# Designing a nanobody against a Flavobacteriales thioesterase domain

The target is a thioesterase domain-containing protein from Flavobacteriales.

Target sequence: MYTLNIKYIDIGINTLVAKMLVSKKLLQPMGYLHGGATIALAESVGSALSIINLNQNNLNVFNIEISANHIRNVRNGIIFANSKIIHKGEKIHFIKINIYNKHKNIISFCKMTNIIIPKKKI

Starting nanobody, numbered sequentially like the target: QVQLQESGGGLVQPGGSLRLSCIASGRDLSDFIIGWFRQVPGKERTFVSGIDLKSGEKYYVNSVKGRFTISRDRAKNTVYLQMNSLKPEDTAVYYCAAINLGALEVYWGQGTQVTVSS

A model of the two together, with the target as the first chain:
Amino acid sequence: MYTLNIKYIDIGINTLVAKMLVSKKLLQPMGYLHGGATIALAESVGSALSIINLNQNNLNVFNIEISANHIRNVRNGIIFANSKIIHKGEKIHFIKINIYNKHKNIISFCKMTNIIIPKKKI
Amino acid sequence: QVQLQESGGGLVQPGGSLRLSCIASGRDLSDFIIGWFRQVPGKERTFVSGIDLKSGEKYYVNSVKGRFTISRDRAKNTVYLQMNSLKPEDTAVYYCAAINLGALEVYWGQGTQVTVSS
């Protein structure tokens, strides 16, 4: 298991932006950023955005769907995740995440669905 | 468990200033962002400003940049929001939150009313 080392750089209204270094441990055998690492970045940032948009203390966020269209390969450098809530219901968030490089070229288009459920009492 | 207590709200004229305080207790918050959110009746609660307690990174929405300043006092476990050049559209209930984005945790205070009117 490896640490993604995600850094959050902007928090807005229904938006959250983060960056991540493409380190050697995140590469697939051909030397490009693993598509799974890109999805993990997107899911992490999207779930963080959901948490910021909760108004109560006793709620959990659970991701039930994430999809990605990978457009561009990367081998190194800093990549960015820009997340935005598209729909914010009481029990469901739909979130769009664009992954891009420092030149603002799209690496991946992602979307995800989170459900909002009460924390389980023990 | 985390407890947050806001204070410093009140009535102020346009152009005036207020300083909000958020006192956090209950556990170590070194991995948390302490944030301020605001809510107008009938609307959603929205982010205003925050400070990452580990890195010291500060966040502001565009509508408050240059007018609001977030800071912390480590000895008092307190985060302050200095609000200058207040406008009527800043009128809201202001909530303090402690947010751990990595652990997907959020804790809210009870809120303090800020009213900007002549």
């Amino acid at each position: 298991m490896y640490t993604l080392n995600i850094k959050y750089i902007d928090i807005g209204i229904n938006t959250l932006v983060a960056k991540m270094l493409v380190s050697k441990k995140l590469l697939q055998p051909m030397g490009y950023l693993h598509g799974g690492a890109t999805i993990a970045l997107a899911e992490s940032v999207g779930s963080a955005l959901s948490i910021i948009n909760l108004n109560q203390n006793n709620l959990n966020v659970f991701n039930i769907e994430i999809s990605a269209n990978h457009i561009r390969n990367v081998r190194n450098g800093i990549i960015f995740a820009n997340s935005k809530i598209i729909h914010k219901g009481e029990k469901i968030h739909f979130i769009k995440i664009n992954i891009y490089n420092k030149h603002k070229n799209i690496i991946s288009f992602c979307k995800m669905t989170n459900i909002i459920i009460p924390k389980k009492k023990i | 468990q985390v407890q947050l207590q806001e204070s410093g709200g009140g009535l102020v004229q346009p152009g005036g200033s207020l300083r909000l305080s958020c006192i956090a207790s209950g556990r170590d918050l070194s991995d948390f962002i302490i944030g301020w959110f605001r809510q107008v009746p009938g609307k959603e609660r929205t982010f205003v400003s925050g400070i990452d307690l580990k890195s010291g990174e500060k966040y502001y929405v565009n509508s408050v940049k240059g007018r609001f300043t977030i800071s912390r006092d480590r000895a008092k476990n307190t985060v302050y929001l200095q609000m200058n050049s207040l406008k009527p559209e800043d009128t809201a209930v202001y909530y303090c939150a402690a947010i751990n984005l990595g652990a997907l945790e959020v804790y809210w205070g009870q809120g303090t009313q800020v009213t900007v009117s002549s």

Every structure and binding outcome here comes from computation, and none has been measured.

## CDR3 and its neighbors along the target's helix

Step 1. The binder's L104 rests against target S47 and I51, while its Y107 only grazes target N57. What does L104V/Y107H do?

Result: A predicted loss. V104 keeps target I51 but gives up S47, and H107 stays marginal. Binder V106 also loses target L54. Valine may be too short to span this stretch of helix, though either swap could contribute.

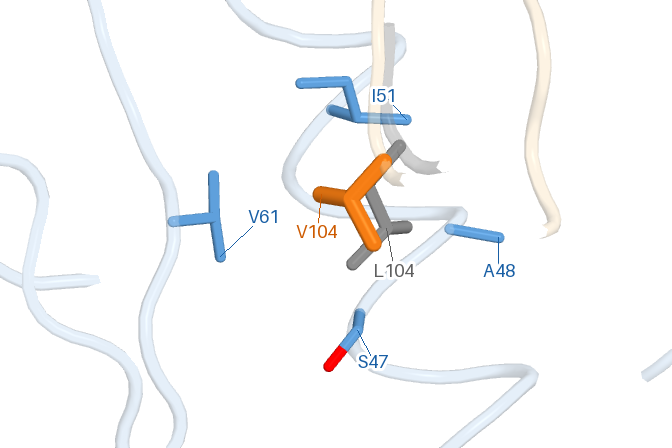
L104V beside target S47, A48 and I51, with the old side chain gray, the new one orange and target residues blue. Each close-up shows one of several predicted models, with close polar atoms joined by dashes; the description keeps to bonds found in a majority of the models.

Step 2. In CDR2, binder Y59 hydrogen-bonds to the backbone of target Y8 and lies against I9 and I11. In CDR3, L101 meets target Y8, A48 and I52. How does Y59T/L101Y fare?

Result: It is a poorer predicted binder. Y101 adds target I51, but T59 holds nothing steadily, and binder R45 and W108 lose contact with target N55. Threonine probably cannot reach the strand that tyrosine gripped.

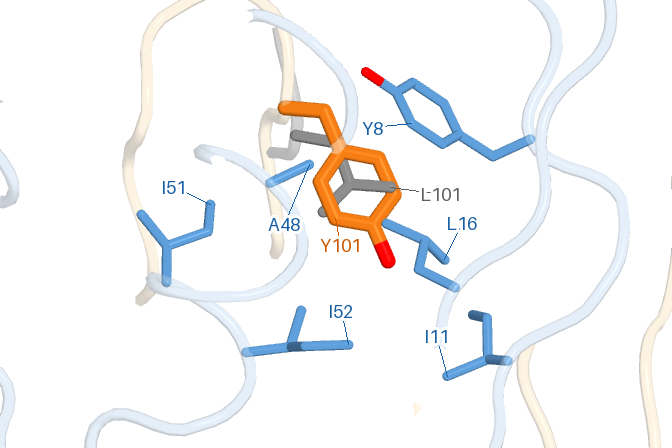
L101Y among target Y8, I11, A48, I51 and I52.

Step 3. Binder L101 touches target Y8, A48 and I52, L104 touches S47 and I51, and V106 touches I51 and L54. What follows from L101F/L104F/V106T?

Result: The swaps bring a predicted loss. Both phenylalanines keep the leucines' partners without adding any, while T106 merely brushes target I51 and K119. The weaker contact at 106 or the bulk of the rings could be responsible.

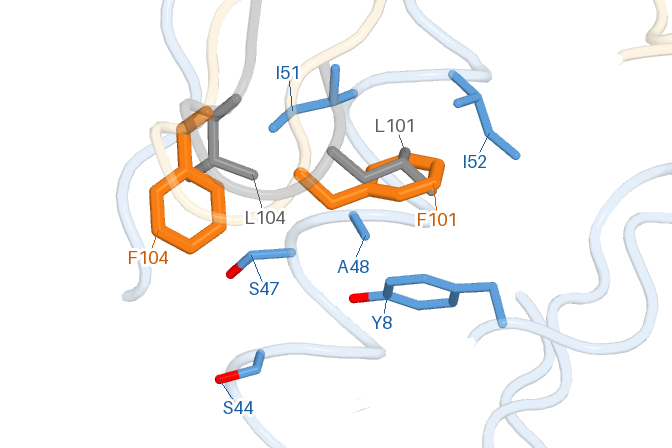
L101F and L104F near target Y8, S47, A48, I51 and I52.

Step 4. With binder Y59 on target Y8, I9 and I11, and V106 on I51 and L54, what happens with Y59Q/V106Y?

Result: A large predicted loss, and the binder shifts position. Q59 touches target I9 and hydrogen-bonds to its backbone. Y106 keeps target I51 and L54 and bonds to the backbone of Q56. These new bonds apparently do not make up for the disturbed fit.

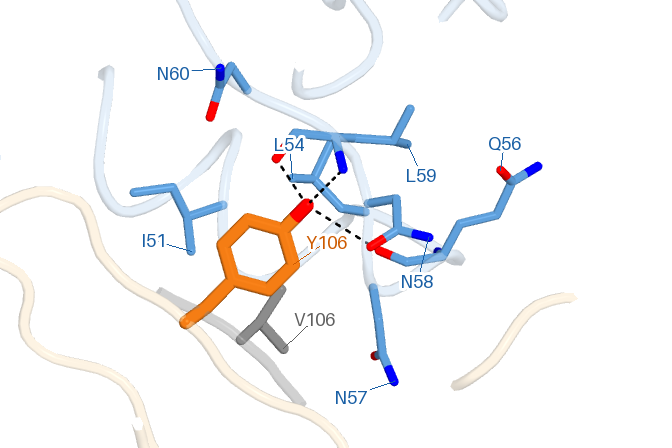
V106Y beside target I51, L54, Q56 and N57.

Step 5. Binder I33, in CDR1, just reaches target I11, and E105 just reaches target I51. Does I33T/E105I matter?

Result: The variant is a poorer predicted binder. T33 has no lasting contact and I105 remains peripheral, but binder Y59 loses its hold on target Y8, I9 and I11. The effect seems indirect, and the contacts do not show which swap causes it.

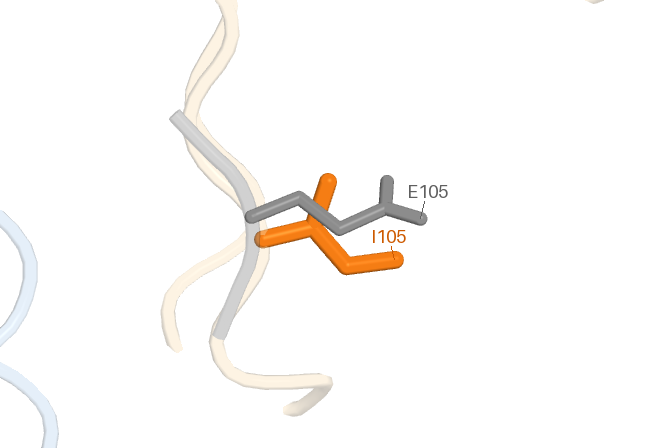
E105I, with no target residue close enough to be drawn.

Step 6. Binder L101 sits against target Y8, A48 and I52, and neighboring G102 has no regular partner. What about L101F/G102A?

Result: A predicted gain, making this the parent sequence. F101 keeps those partners and extends to target I11 and L16, though binder R45 loses target N55. A102 stays off the target. The ring may cover more nonpolar surface, or alanine may steady the loop. F101 also appeared in step 3's loss, so it is no guarantee.

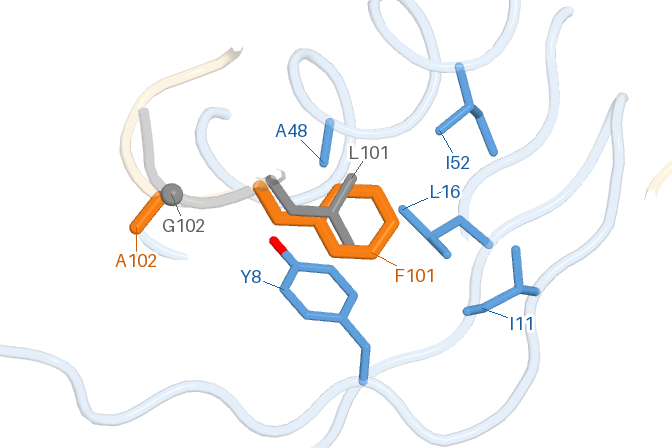
L101F and G102A, with target Y8, I11, L16, A48 and I52.

Step 7. Binder F101 now touches target Y8, I11, L16, A48 and I52, with L104 still on S47 and I51. How does F101Y/L104Y compare?

Result: It is a much poorer predicted binder. Y101 loses target I11 and L16, while Y104 keeps the leucine's partners. A hydroxyl may be unwelcome in the greasy patch around 101, which would also fit step 2, though bulk at 104 may share the blame.

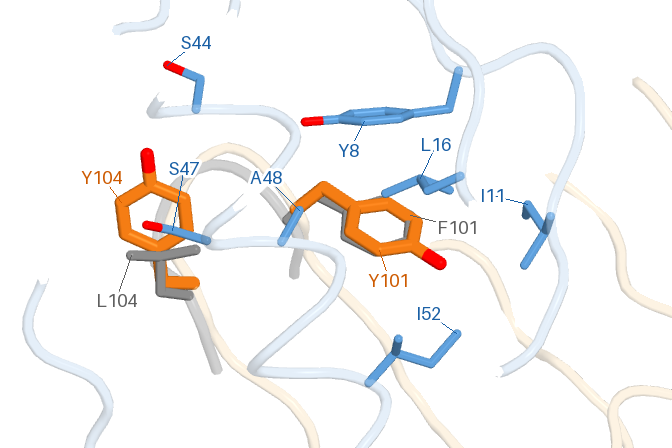
F101Y and L104Y near target Y8, I11, L16, S47, A48 and I52.

## The target's strand and the rim of the site

Step 8. Binder Y59 bonds to the backbone of target Y8 and leans on I11, while Y107 skims target N57 and K119. What comes of Y59N/Y107F?

Result: The outcome is a predicted loss. N59 only grazes target Y8 and I9, and F107 remains at the fringe by N57. As with threonine and glutamine, a smaller polar side chain seems unable to supply both tyrosine's bond and its broad surface.

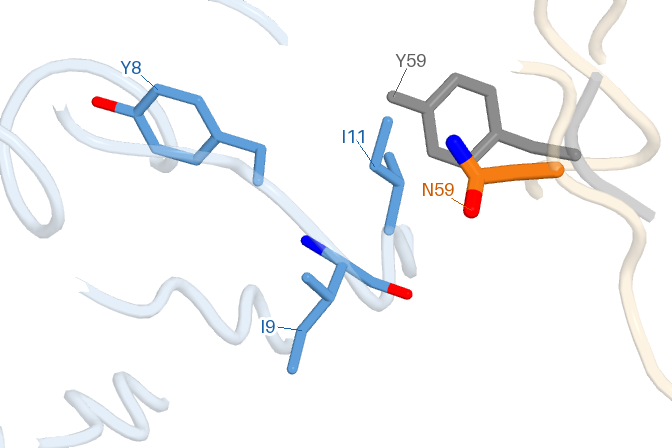
Y59N beside target Y8, I9 and I11.

Step 9. In the parent sequence, I33 has no steady partner, V106 touches target I51, and Y107 lightly meets target N57 and K119. Where does I33Y/V106I/Y107M lead?

Result: To a predicted loss. Yet Y33 reaches target I11, I106 adds I52, and M107 settles against N57. The contacts do not explain the outcome, a reminder that touching more of the target need not help.

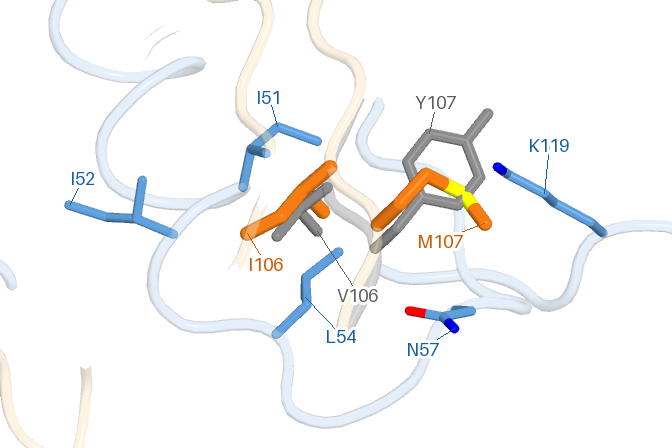
V106I and Y107M, with target I51, I52, L54, N57 and K119.

## The nonpolar patch and the end of the helix

Step 10. Binder I99 lies against target I52, and F101 spans target Y8, I11, L16, A48 and I52. What is the effect of I99L/F101D?

Result: A large predicted loss. D101 hydrogen-bonds to target Y8 but abandons the other partners, and L99 only brushes I51 and I52. Binder L104 loses target S47, although F37 gains I52 and Y59 sits closer to Y8. A carboxylate is costly to strip of water, and a hydrogen bond probably cannot repay that here.

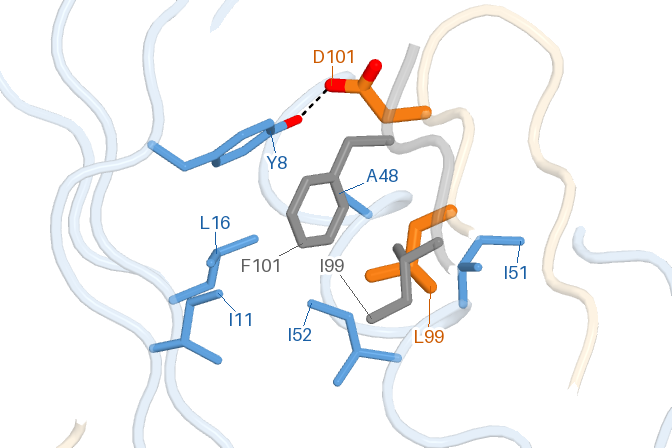
F101D and I99L near target Y8, I11, L16, A48, I51 and I52.

Step 11. Binder F101 covers the patch around target Y8, A48 and I52, and L104 covers S47 and I51. What if both become valine, in F101V/L104V?

Result: This is a far poorer predicted binder. No reliable bound arrangement emerges, so new contacts cannot be read. Valine is nonpolar but short and branched near the backbone, which suggests that reach and shape matter too.

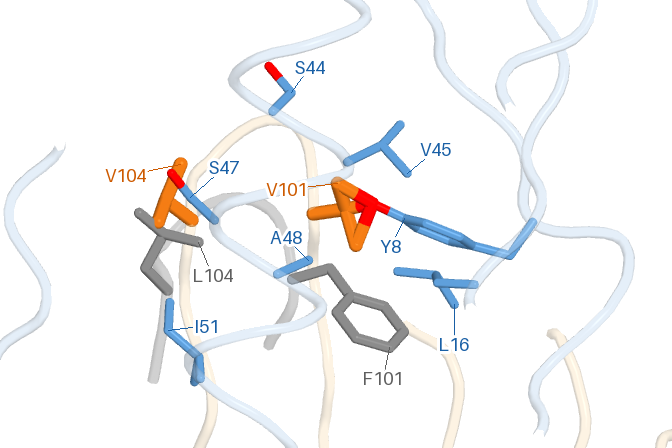
F101V and L104V, with target Y8, L16, S47, A48 and I51.

Step 12. Binder I33 and E57 make no consistent target contact, and V106 touches target I51. How does I33V/E57T/V106K turn out?

Result: It is a better predicted binder and becomes the parent sequence. K106 keeps target I51 and hydrogen-bonds to the backbones of I51, I52 and L54. V33 stays clear, and T57 grazes target Y8. Binder F37, R45 and Y59 gain contact with target I52, N55 and Y8 respectively, while I99 loses I52 and W108 loses its bonds to L54 and N57. Lysine plausibly caps the helix, whose end exposes carbonyl oxygens that suit a positive charge, but its contribution is not isolated.

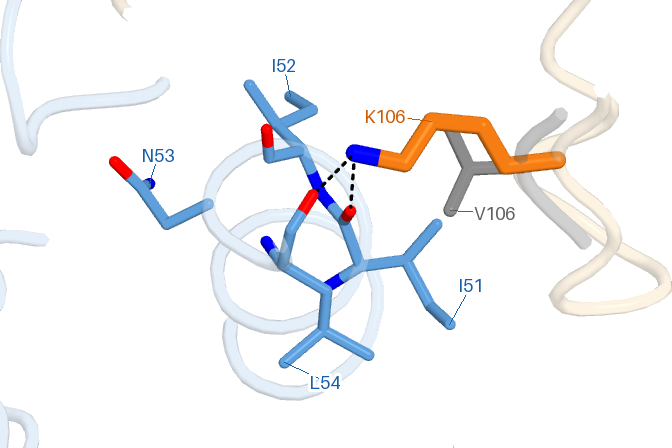
V106K beside target I51, I52, N53 and L54.

Step 13. Binder F101 now meets target Y8, I11, A48 and I52, while A103 has no stable partner. What does F101L/A103R bring?

Result: A predicted gain, and both swaps carry forward in the parent sequence. L101 keeps target Y8, A48 and I52 but drops I11, and R103 finds no steady contact. The contacts leave this gain unexplained, though leucine evidently remains a good fit at 101.

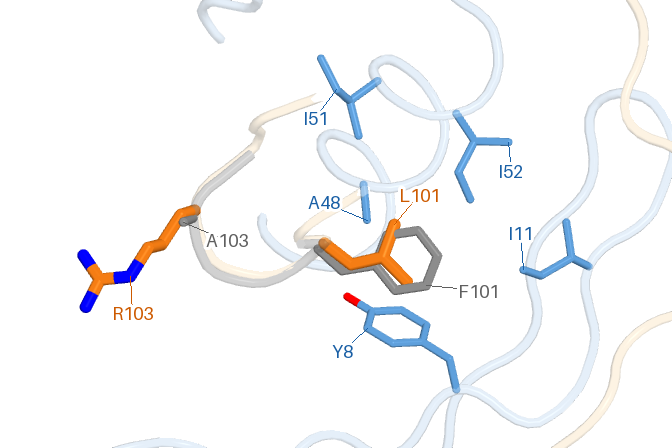
F101L and A103R, with target Y8, I11, A48, I51 and I52.

Step 14. With binder L101 back on target Y8, A48 and I52, and E105 at the edge of I51, how does L101K/E105T do?

Result: The predicted loss is large, and the binder has no dependable placement. Lysine at 101 would bring a charge into a largely nonpolar patch. That is the likelier cause, echoing aspartate in step 10.

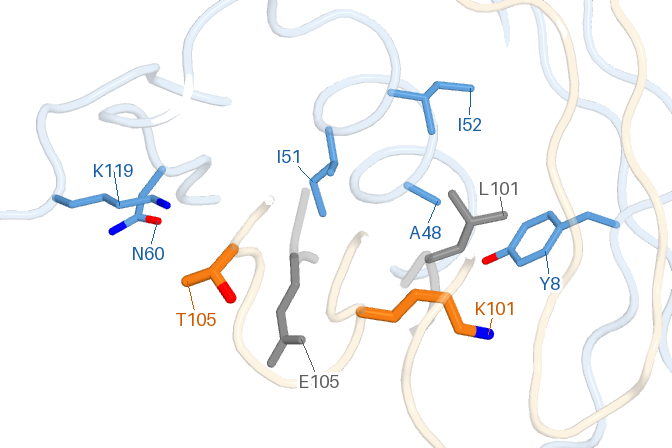
L101K and E105T near target Y8, A48, I51, I52 and K119.

Step 15. Binder K58 makes no lasting contact, while K106 touches target I51 and bonds to the backbones of I51, I52 and L54. What happens with K58T/K106L?

Result: A poorer predicted binder emerges. L106 cannot make those bonds and only skims target I51 and L54, while T58 stays unengaged. Binder L104 gains target A48, but W108 loses N55. This supports the idea that lysine's amino group matters at the helix end.

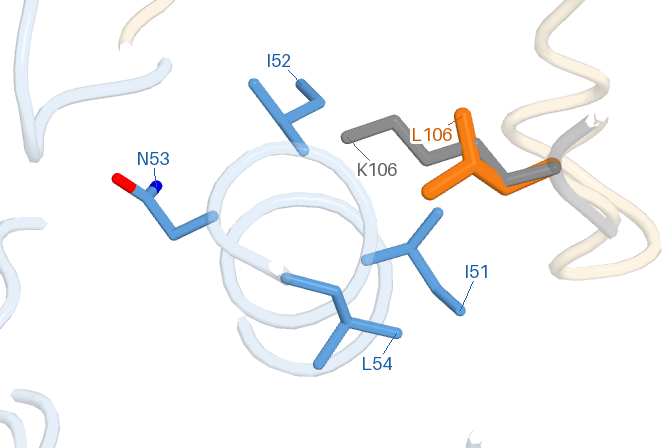
K106L beside target I51, I52, N53 and L54.

## CDR2 and CDR3 together

Step 16. Binder T57 lightly touches target Y8, and E105 lightly touches I51. What does T57I/E105T do?

Result: Predicted binding is essentially unchanged, and the parent sequence stays. I57 still grazes target Y8, and T105 brushes I51 and K119. Both positions seem to tolerate these swaps, which points further toward L101K as the cause in step 14.

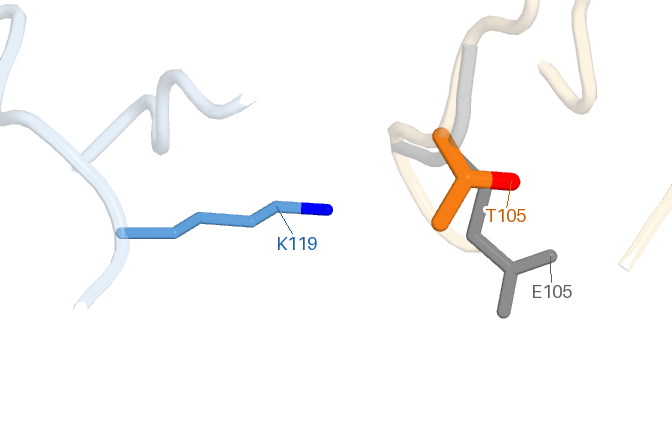
E105T near target K119.

Step 17. Binder Y59 lies along target Y8, I9, D10 and I11, bonding to the Y8 backbone. L101 meets target Y8, A48 and I52, and L104 meets S47 and I51. How does Y59F/L101G/L104V fare?

Result: A large predicted loss, with no trustworthy model of the complex. The swaps remove a hydroxyl, delete a central side chain and shorten another. Several anchors probably weaken at once, so the hydroxyl's own value remains unknown.

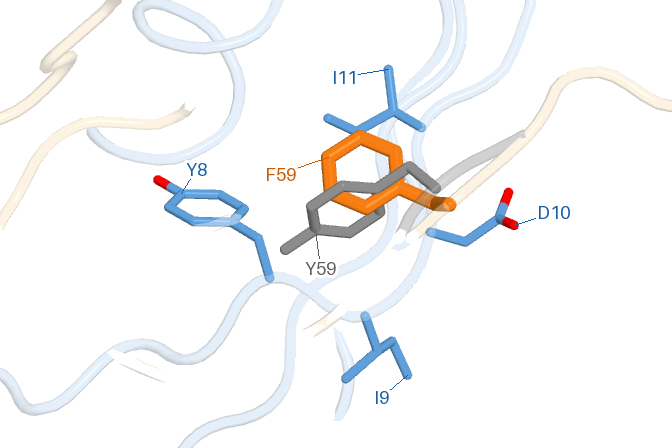
Y59F laid onto the parent sequence's pose, beside target Y8, I9, D10 and I11.

## What the target wants

The best design comes from step 13 and is a far better predicted binder than the start, with a confidently modelled interface. It carries I33V/E57T/G102A/A103R/V106K.

Final sequence: QVQLQESGGGLVQPGGSLRLSCIASGRDLSDFVIGWFRQVPGKERTFVSGIDLKSGTKYYVNSVKGRFTISRDRAKNTVYLQMNSLKPEDTAVYYCAAINLARLEKYWGQGTQVTVSS

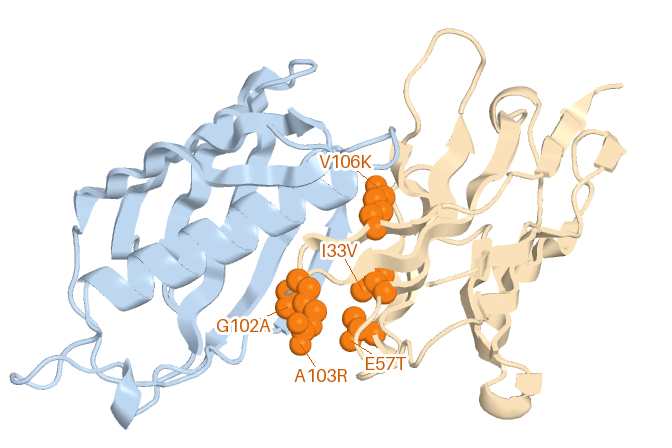
The whole final complex, with the target pale blue, the binder pale orange and side chains that differ from the start as orange spheres.

The predictions favor leucine or phenylalanine at binder 101, against target Y8, A48 and I52, and leucine at 104, across target S47 and I51. They favor tyrosine at binder 59, lying along the target's Y8 to I11 strand and bonding to its backbone. At binder 106 they favor lysine, reaching the backbone at the helix end.

The framework, never varied here, completes the modelled interface. Binder F37 meets target I52, F47 meets I11, and V61 meets G12 and I13. Binder R45 and W108 lie against target N55, W108 also touches N57, and E44 forms a salt bridge with target K88.

The predictions disfavor charge, tyrosine or small side chains at binder 101, valine or aromatic rings at 104, and replacing Y59 or K106. Because these swaps always came in combinations, the preferences are inferences from recurring patterns.